Scientist: The target is a VapC45 PIN like domain-containing protein from Actinomycetota: MAARFFVDENDLALGKALAAMHDGVVYPGHPELPEVPRRTQDDLWLPVIGERQLVVITRDRRIRYRPVEKRAWVDHRVRGFVLTGTGSQSTTDSLAILERHWSALTALAEERPVGPWMHAVTTGSVREVDLS

The starting nanobody, numbered sequentially along its chain, is: DVQLVESGGGLVQPGGSLRLSCAYSGSGSRVFGVDWYRQAPGKERELVAGITSGGRNYADSTNYADSVKGRFTISRDSAKNTVYLQMNSLKPEDTAVYYCNANALRGLNVNNYWGQGTQVTVSS

Backbone model:
Amino acid sequence: MAARFFVDENDLALGKALAAMHDGVVYPGHPELPEVPRRTQDDLWLPVIGERQLVVITRDRRIRYRPVEKRAWVDHRVRGFVLTGTGSQSTTDSLAILERHWSALTALAEERPVGPWMHAVTTGSVREVDLS
Amino acid sequence: DVQLVESGGGLVQPGGSLRLSCAYSGSGSRVFGVDWYRQAPGKERELVAGITSGGRNYADSTNYADSVKGRFTISRDSAKNTVYLQMNSLKPEDTAVYYCNANALRGLNVNNYWGQGTQVTVSS
């Protein structure tokens, strides 16, 4: 099975759009992810993401700087992509960025099965974030 | 690092056809998709067409600017590391320098690269 992705509830419309376009994309409330219903708190779904080896996609670019969320990401060995920059300000813009990079994101996820790691994604780049 | 080389431009009469090529290369780099842009004199660079590999589970994805839909076709030949733009029913307003643009994965990072461009002139 190819890499599977989880889009957090920060942009549920993005998660639904990606799931319609690609196999292996889930989001809170998705039938294939009963452990993570809608409105599940971060501390409850992060362990599930780690256990299921899902790769997070999020528009919450501040997750790189919040100590509690960053520590949880590291502790649960989460792997993921954070959309950053001015080109990710809407669901439509975020979808375009992810589609532009989709094969690269898939390759990174499949080649790095062991977390924790995080990459920042813009229109023109995908760059590793220092989690240390 | 990654090199993109456009070719196939030239002078053509209205209604004519041209096929542009974008050959890409680079040690240790993987290119999953290529966009064609164009820039006419006095205008901003604009997206014309793009093609992205859908990975192992999906067909390639293509997109086109409204102004070229039905006239231009983008395609790729992975064996030759080349993307093509077939341009049919050319109009004077298609006159521009055409550039290919690609994101390439090298190591753990993806970066953006441009070619130097190829001139297309549609004139009587």
């Amino acid at each position: 099975m190819a890499a599977r992705f989880f889009v957090d509830e920060n942009d549920l419309a993005l998660g639904k759009a990606l799931a319609a376009m690609h196999d292996g994309v889930v989001y809170p409330g998705h039938p294939e992810l009963p452990e993570v219903p809608r409105r599940t708190q971060d501390d409850l779904w992060l362990p599930v993401i780690g256990e299921r080896q899902l790769v997070v996609i999020t528009r919450d670019r501040r997750i790189r700087y919040r100590p509690v969320e960053k520590r949880a990401w590291v502790d649960h060995r989460v792997r993921g992509f954070v959309l950053t920059g001015t080109g990710s300000q809407s669901t439509t813009d975020s979808l375009a960025i992810l589609e532009r990079h989709w094969s690269a994101l898939t390759a990174l996820a499949e080649e790095r099965p062991v977390g924790p790691w995080m990459h920042a994604v813009t229109t023109g780049s995908v760059r590793e974030v220092d989690l240390s | 690092d990654v090199q993109l080389v456009e070719s196939g431009g030239g002078l053509v009469q209205p209604g004519g056809s041209l096929r542009l090529s974008c050959a890409y290369s680079g040690s240790g780099s993987r290119v999953f998709g290529v966009d064609w842009y164009r820039q006419a004199p006095g205008k901003e660079r604009e997206l014309v067409a793009g093609i992205t590999s859908g990975g192992r589970n999906y067909a390639d994805s293509t997109n086109y600017a409204d102004s070229v839909k039905g006239r231009f076709t983008i395609s790729r030949d992975s064996a030759k590391n080349t993307v093509y733009l077939q341009m049919n029913s050319l109009k004077p307003e298609d006159t521009a320098v055409y550039y290919c643009n690609a994101n390439a994965l090298r190591g753990l990072n993806v970066n953006n690269y441009w070619g130097q461009g190829t001139q297309v002139t549609v004139s009587s």

Colleague: All structures and binding outcomes here are computed predictions rather than measurements.

Scientist: Would the G33V/T52F mutant bind weaker than the starting design, or stronger?

Colleague: Stronger, by prediction, so it becomes the current lead. Neither Gly33 in CDR1 nor Thr52 in CDR2 keeps steady contact, whereas Val33 and Phe52 both pack against the target's Arg100. Arginine's long stem and flat tip plausibly suit nonpolar neighbours. The binder's Asn103 also takes over from Asn101 in hydrogen bonding to Arg100.

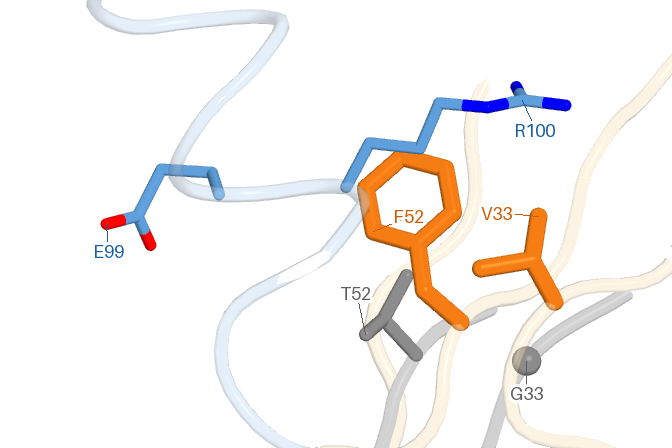
G33V/T52F beside the target's Glu99 and Arg100, with old side chains gray, new ones orange and target residues blue. These views use one predicted model apiece and draw its polar contacts as dashes; the text counts only contacts that most of the models share.

Scientist: Is G54A a gain-of-affinity substitution?

Colleague: Yes, predicted affinity improves, and the current lead now includes it. Gly54 in CDR2 only grazes the target's Ser103. Ala54 packs against the target's Trp102 and hydrogen bonds to Ser103 through its backbone. The added methyl probably fills a small space and steadies the loop.

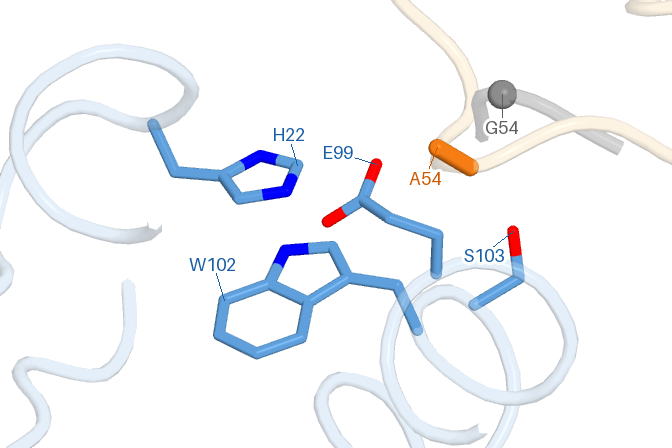
G54A with the target's His22, Glu99, Trp102 and Ser103.

Scientist: Next door, would G55S tighten or loosen the grip?

Colleague: Neither, the prediction suggests, so the current lead stays. Ser55 makes the same backbone hydrogen bond to the target's Ser103 as glycine, and its hydroxyl adds no contact. The binder's Asn112 loses touch with the target's Gly124, at no evident cost.

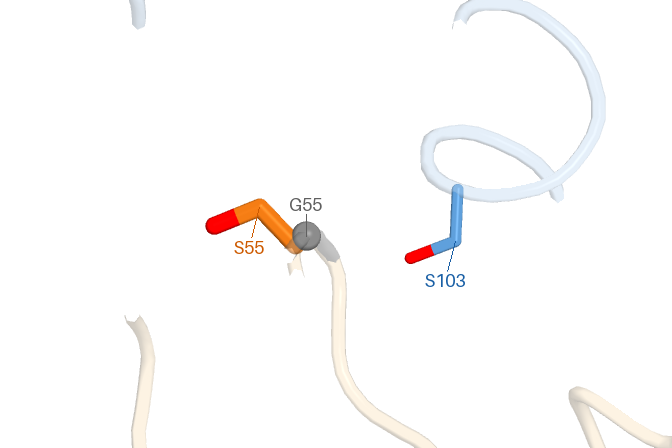
G55S beside the target's Ser103.

Scientist: Would D35E/L108P bind weaker or stronger?

Colleague: Far weaker, as predicted, with no reliable binding pose. In the current lead, Asp35 in CDR1 forms a salt bridge with the target's Arg100, while Leu108 in CDR3 packs against the target's Arg112 and hydrogen bonds through its backbone to His119. Proline restricts the backbone and lacks an amide hydrogen, but this pair cannot show which substitution is responsible.

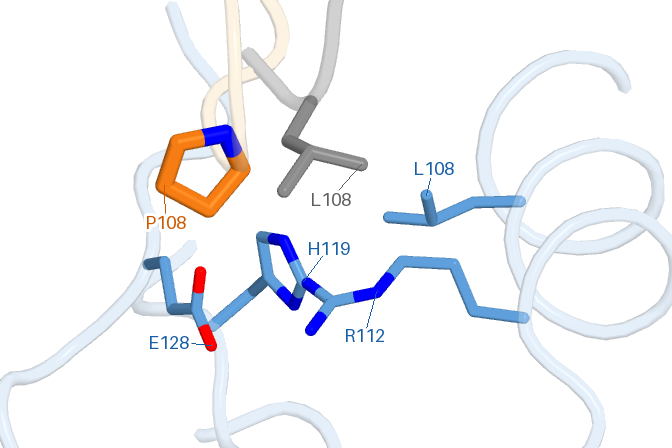
The binder's L108P near the target's Leu108, Arg112, His119 and Glu128.

Scientist: Does S53M gain affinity?

Colleague: No, predicted affinity falls steeply, and again the pose is uncertain. Ser53 in CDR2 normally makes a backbone hydrogen bond to the target's Ser103. A long methionine may not fit where the loop runs so close to that helix.

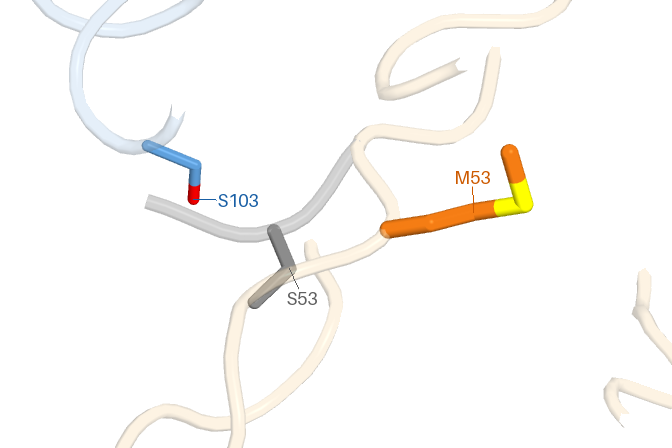
S53M laid onto the earlier design's pose, beside the target's Ser103.

Scientist: Would D35E alone tighten or loosen the grip?

Colleague: Loosen it greatly, in the model. Glu35 still forms the salt bridge with the target's Arg100, but the pose shifts and the binder's Phe52 comes away from Glu99 and Arg100. The charge is the same, so the extra methylene seems to upset the spacing.

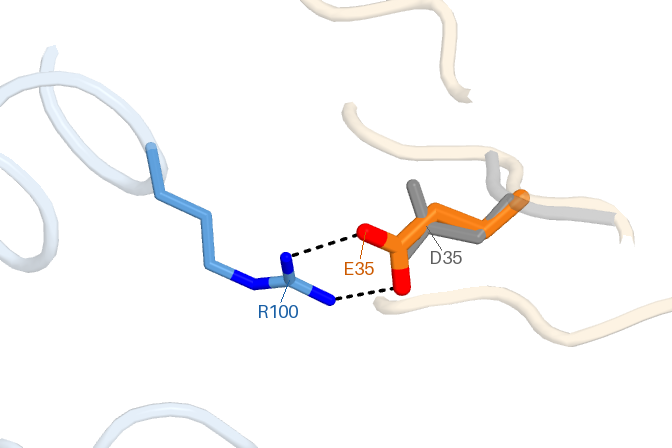
D35E beside the target's Arg100.

Scientist: Would R106V bind weaker or stronger?

Colleague: Stronger, by prediction, and it joins the current lead. Neither arginine nor valine at this CDR3 position holds a steady contact, and the binder's Asn112 even loses its contacts with the target's Gly124. The contacts don't explain the gain. Removing a positive charge opposite an arginine-rich surface might help, but that is conjecture.

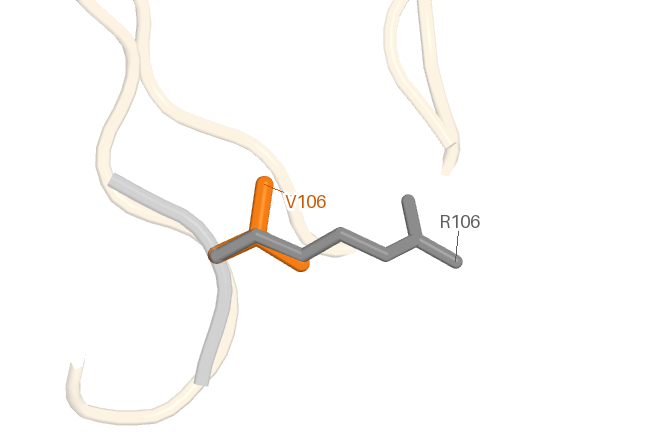
R106V, with no target residue close enough to be drawn.

Scientist: Is R30T/F52W a gain-of-affinity pair?

Colleague: No, it reduces predicted affinity. Thr30 in CDR1 gives up arginine's salt bridge with the target's Glu111. Trp52 packs against the target's Arg100 but, unlike phenylalanine, misses Glu99. The binder's Ala54 and Asn103 each lose a hydrogen bond, and its Tyr58 stops packing against the target's His22. The lost charge, the larger ring or both could be responsible.

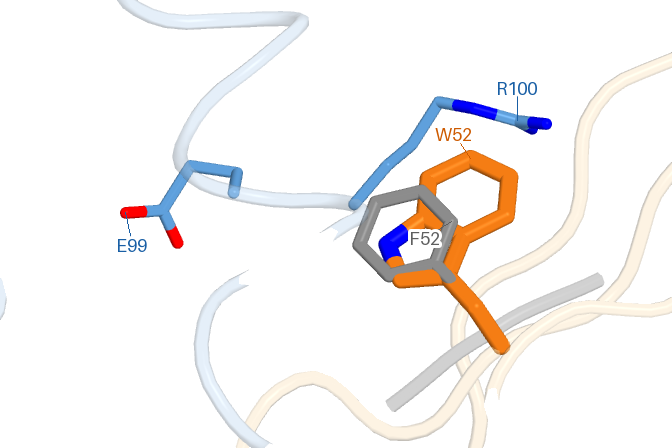
F52W beside the target's Glu99 and Arg100.

Scientist: Would D35E/S53V tighten or loosen the grip?

Colleague: It is expected to loosen it. Glu35 keeps the salt bridge with the target's Arg100, but Val53 lacks serine's bond to Ser103. The binder's Val33, Phe52 and Ala54 lose packing against Arg100, Glu99 and Trp102 respectively, and new hydrogen bonds from its Tyr58 and Asn103 apparently don't compensate. Since D35E is harmful alone, valine's share is unclear.

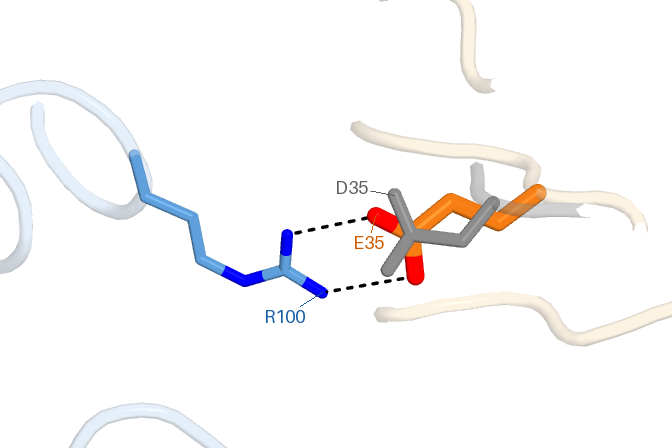
D35E and the target's Arg100.

Scientist: Would S53N bind weaker or stronger?

Colleague: Probably neither; the predictions are roughly equal, so the current lead stands. Asn53 preserves the backbone hydrogen bond to the target's Ser103. The binder's Ala54 loses one bond to that serine, while its Tyr58 gains one to the backbone of the target's Met21. Position 53 seems to accept a compact polar residue more readily than methionine.

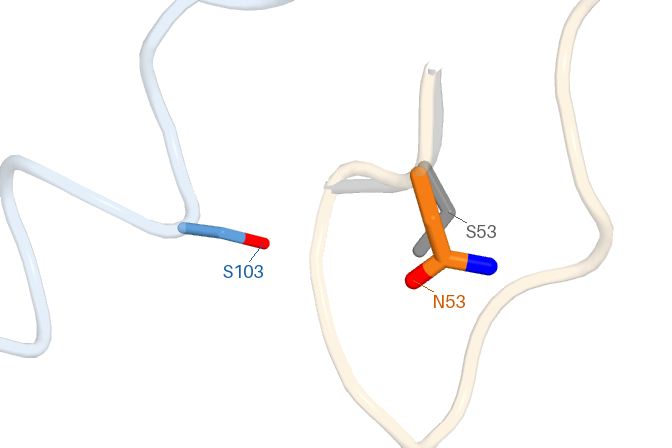
S53N beside the target's Ser103.

Scientist: Does A54G/L108G gain affinity?

Colleague: No, computed affinity drops. Back as glycine, position 54 loses its packing against the target's Trp102 and its bonds to Ser103. The binder's Gly108 keeps the backbone bond to the target's His119 but no longer packs against Arg112, and the binder's Tyr58 leaves His22. This fits the earlier benefit of alanine, though leucine's contribution can't be separated out.

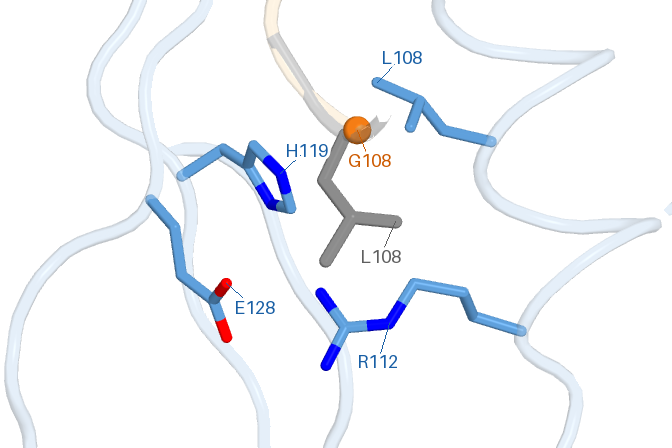
The binder's L108G near the target's Leu108, Arg112, His119 and Glu128.

Scientist: Would F32T tighten or loosen the grip?

Colleague: Neither, going by the prediction, and it isn't kept. Phe32 in CDR1 rests on the target's Ser103 and Ala104, which threonine only brushes. Binder residues 53 to 55 also lose backbone bonds to Ser103, while the binder's Asn103 gains a bond to the target's Gly124 backbone. The contacts don't readily explain why those losses cost so little.

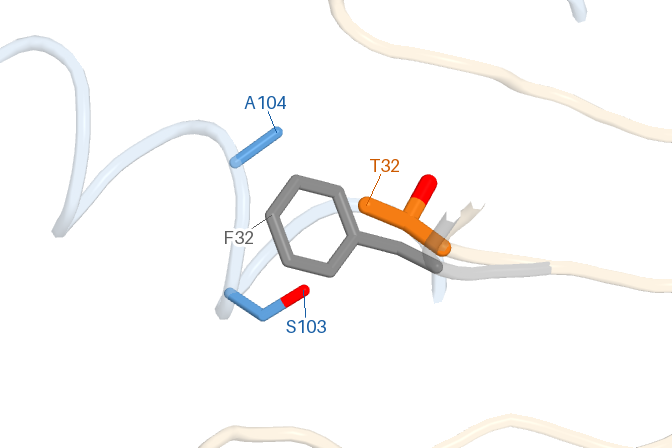
F32T beside the target's Ser103 and Ala104.

Scientist: Would L105I bind weaker or stronger?

Colleague: Far weaker, the model suggests, and it finds no convincing pose. Leu105 in CDR3 packs against the target's Leu108. Isoleucine is just as large and hydrophobic but branches closer to the backbone, so shape probably matters here, either for the packing or for the loop's conformation.

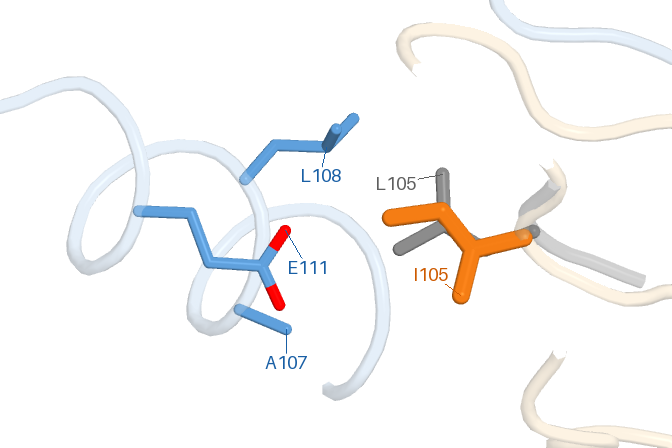
L105I near the target's Ala107, Leu108 and Glu111.

Scientist: Is G55K/Y58M a gain-of-affinity pair?

Colleague: No, predicted affinity is about unchanged, so the current lead remains. In CDR2, Met58 loses tyrosine's packing and hydrogen bond with the target's His22. Lys55 trades glycine's bond to the target's Ser103 for packing against His22 and a bond to the Met21 backbone. The binder's Ala54 also loses its Trp102 contact and one Ser103 bond. Lysine's new contacts may offset those losses.

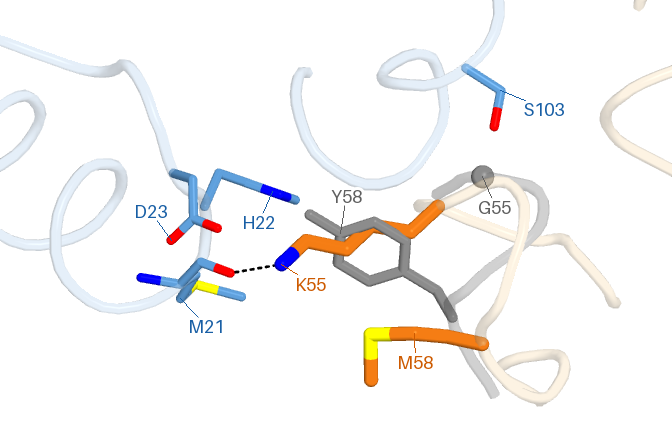
G55K/Y58M with the target's Met21, His22, Asp23 and Ser103.

Scientist: Would R30K/D35L tighten or loosen the grip?

Colleague: Loosen it severely, by prediction, leaving no dependable pose. The binder's Arg30 and Asp35 normally form salt bridges with the target's Glu111 and Arg100. Lysine keeps the positive charge with a different tip, whereas leucine cannot form a salt bridge at all. That makes D35L the likelier cause, though neither is tested alone.

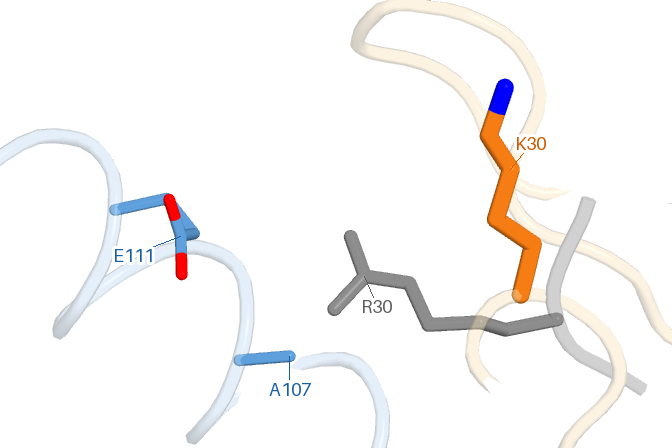
R30K near the target's Ala107 and Glu111.

Scientist: Would V33G bind weaker or stronger?

Colleague: Weaker, as modelled. Glycine loses valine's packing against the target's Arg100, and the binder's Ala54 also loses its contacts with Trp102 and Ser103. This reversal isolates Val33 as a contributor, perhaps because it both touches the arginine and supports CDR2.

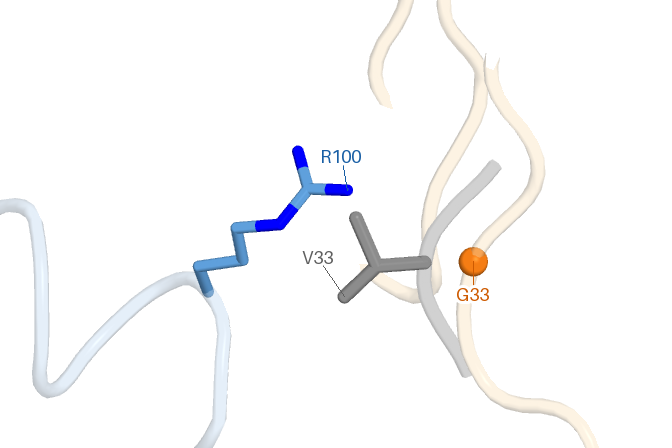
V33G beside the target's Arg100.

Scientist: Which design comes out best overall?

Colleague: The current lead, carrying G33V/T52F/G54A/R106V. It is predicted to bind far better than the starting nanobody, with a confidently modelled interface. Its sequence is: DVQLVESGGGLVQPGGSLRLSCAYSGSGSRVFVVDWYRQAPGKERELVAGIFSAGRNYADSTNYADSVKGRFTISRDSAKNTVYLQMNSLKPEDTAVYYCNANALVGLNVNNYWGQGTQVTVSS

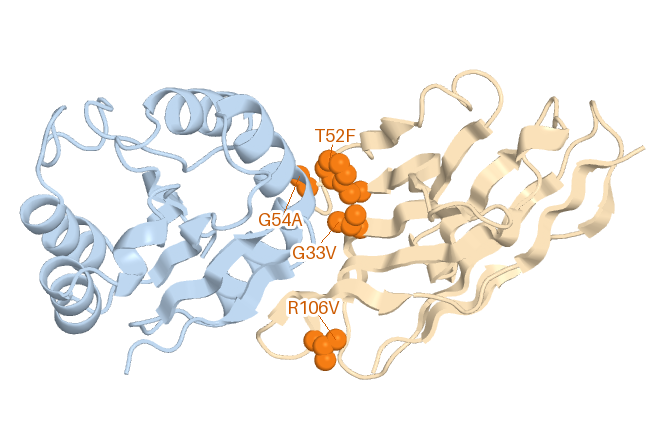
The whole final complex, with the target pale blue, the binder pale orange and side chains that differ from the start as orange spheres.

Scientist: What does this target want from a binder?

Colleague: The predictions favor surrounding the target's Arg100 with a short acid, Asp35, nonpolar packing from Val33 and Phe52, and a hydrogen bond from Asn103. Along the target's Trp102 and Ser103, they favor a close CDR2 backbone, with serine or asparagine at 53 and alanine at 54.

In CDR3, they favor leucine at 105 against the target's Leu108, and valine over arginine at 106. Binder residues 108 to 111 hydrogen bond to the target's strands at His119 and Val126 to Glu128, though 109 to 111 are never varied. The binder's Leu108 and Arg30 seem worth keeping, on evidence from paired substitutions only. Positions 32 and 55, and perhaps 58, look more forgiving.

The predictions argue against lengthening Asp35 or removing its charge, putting methionine at 53 or isoleucine at 105, and returning 33 or 54 to glycine. At 35 and 105, even a chemically conservative substitution carries a large predicted cost.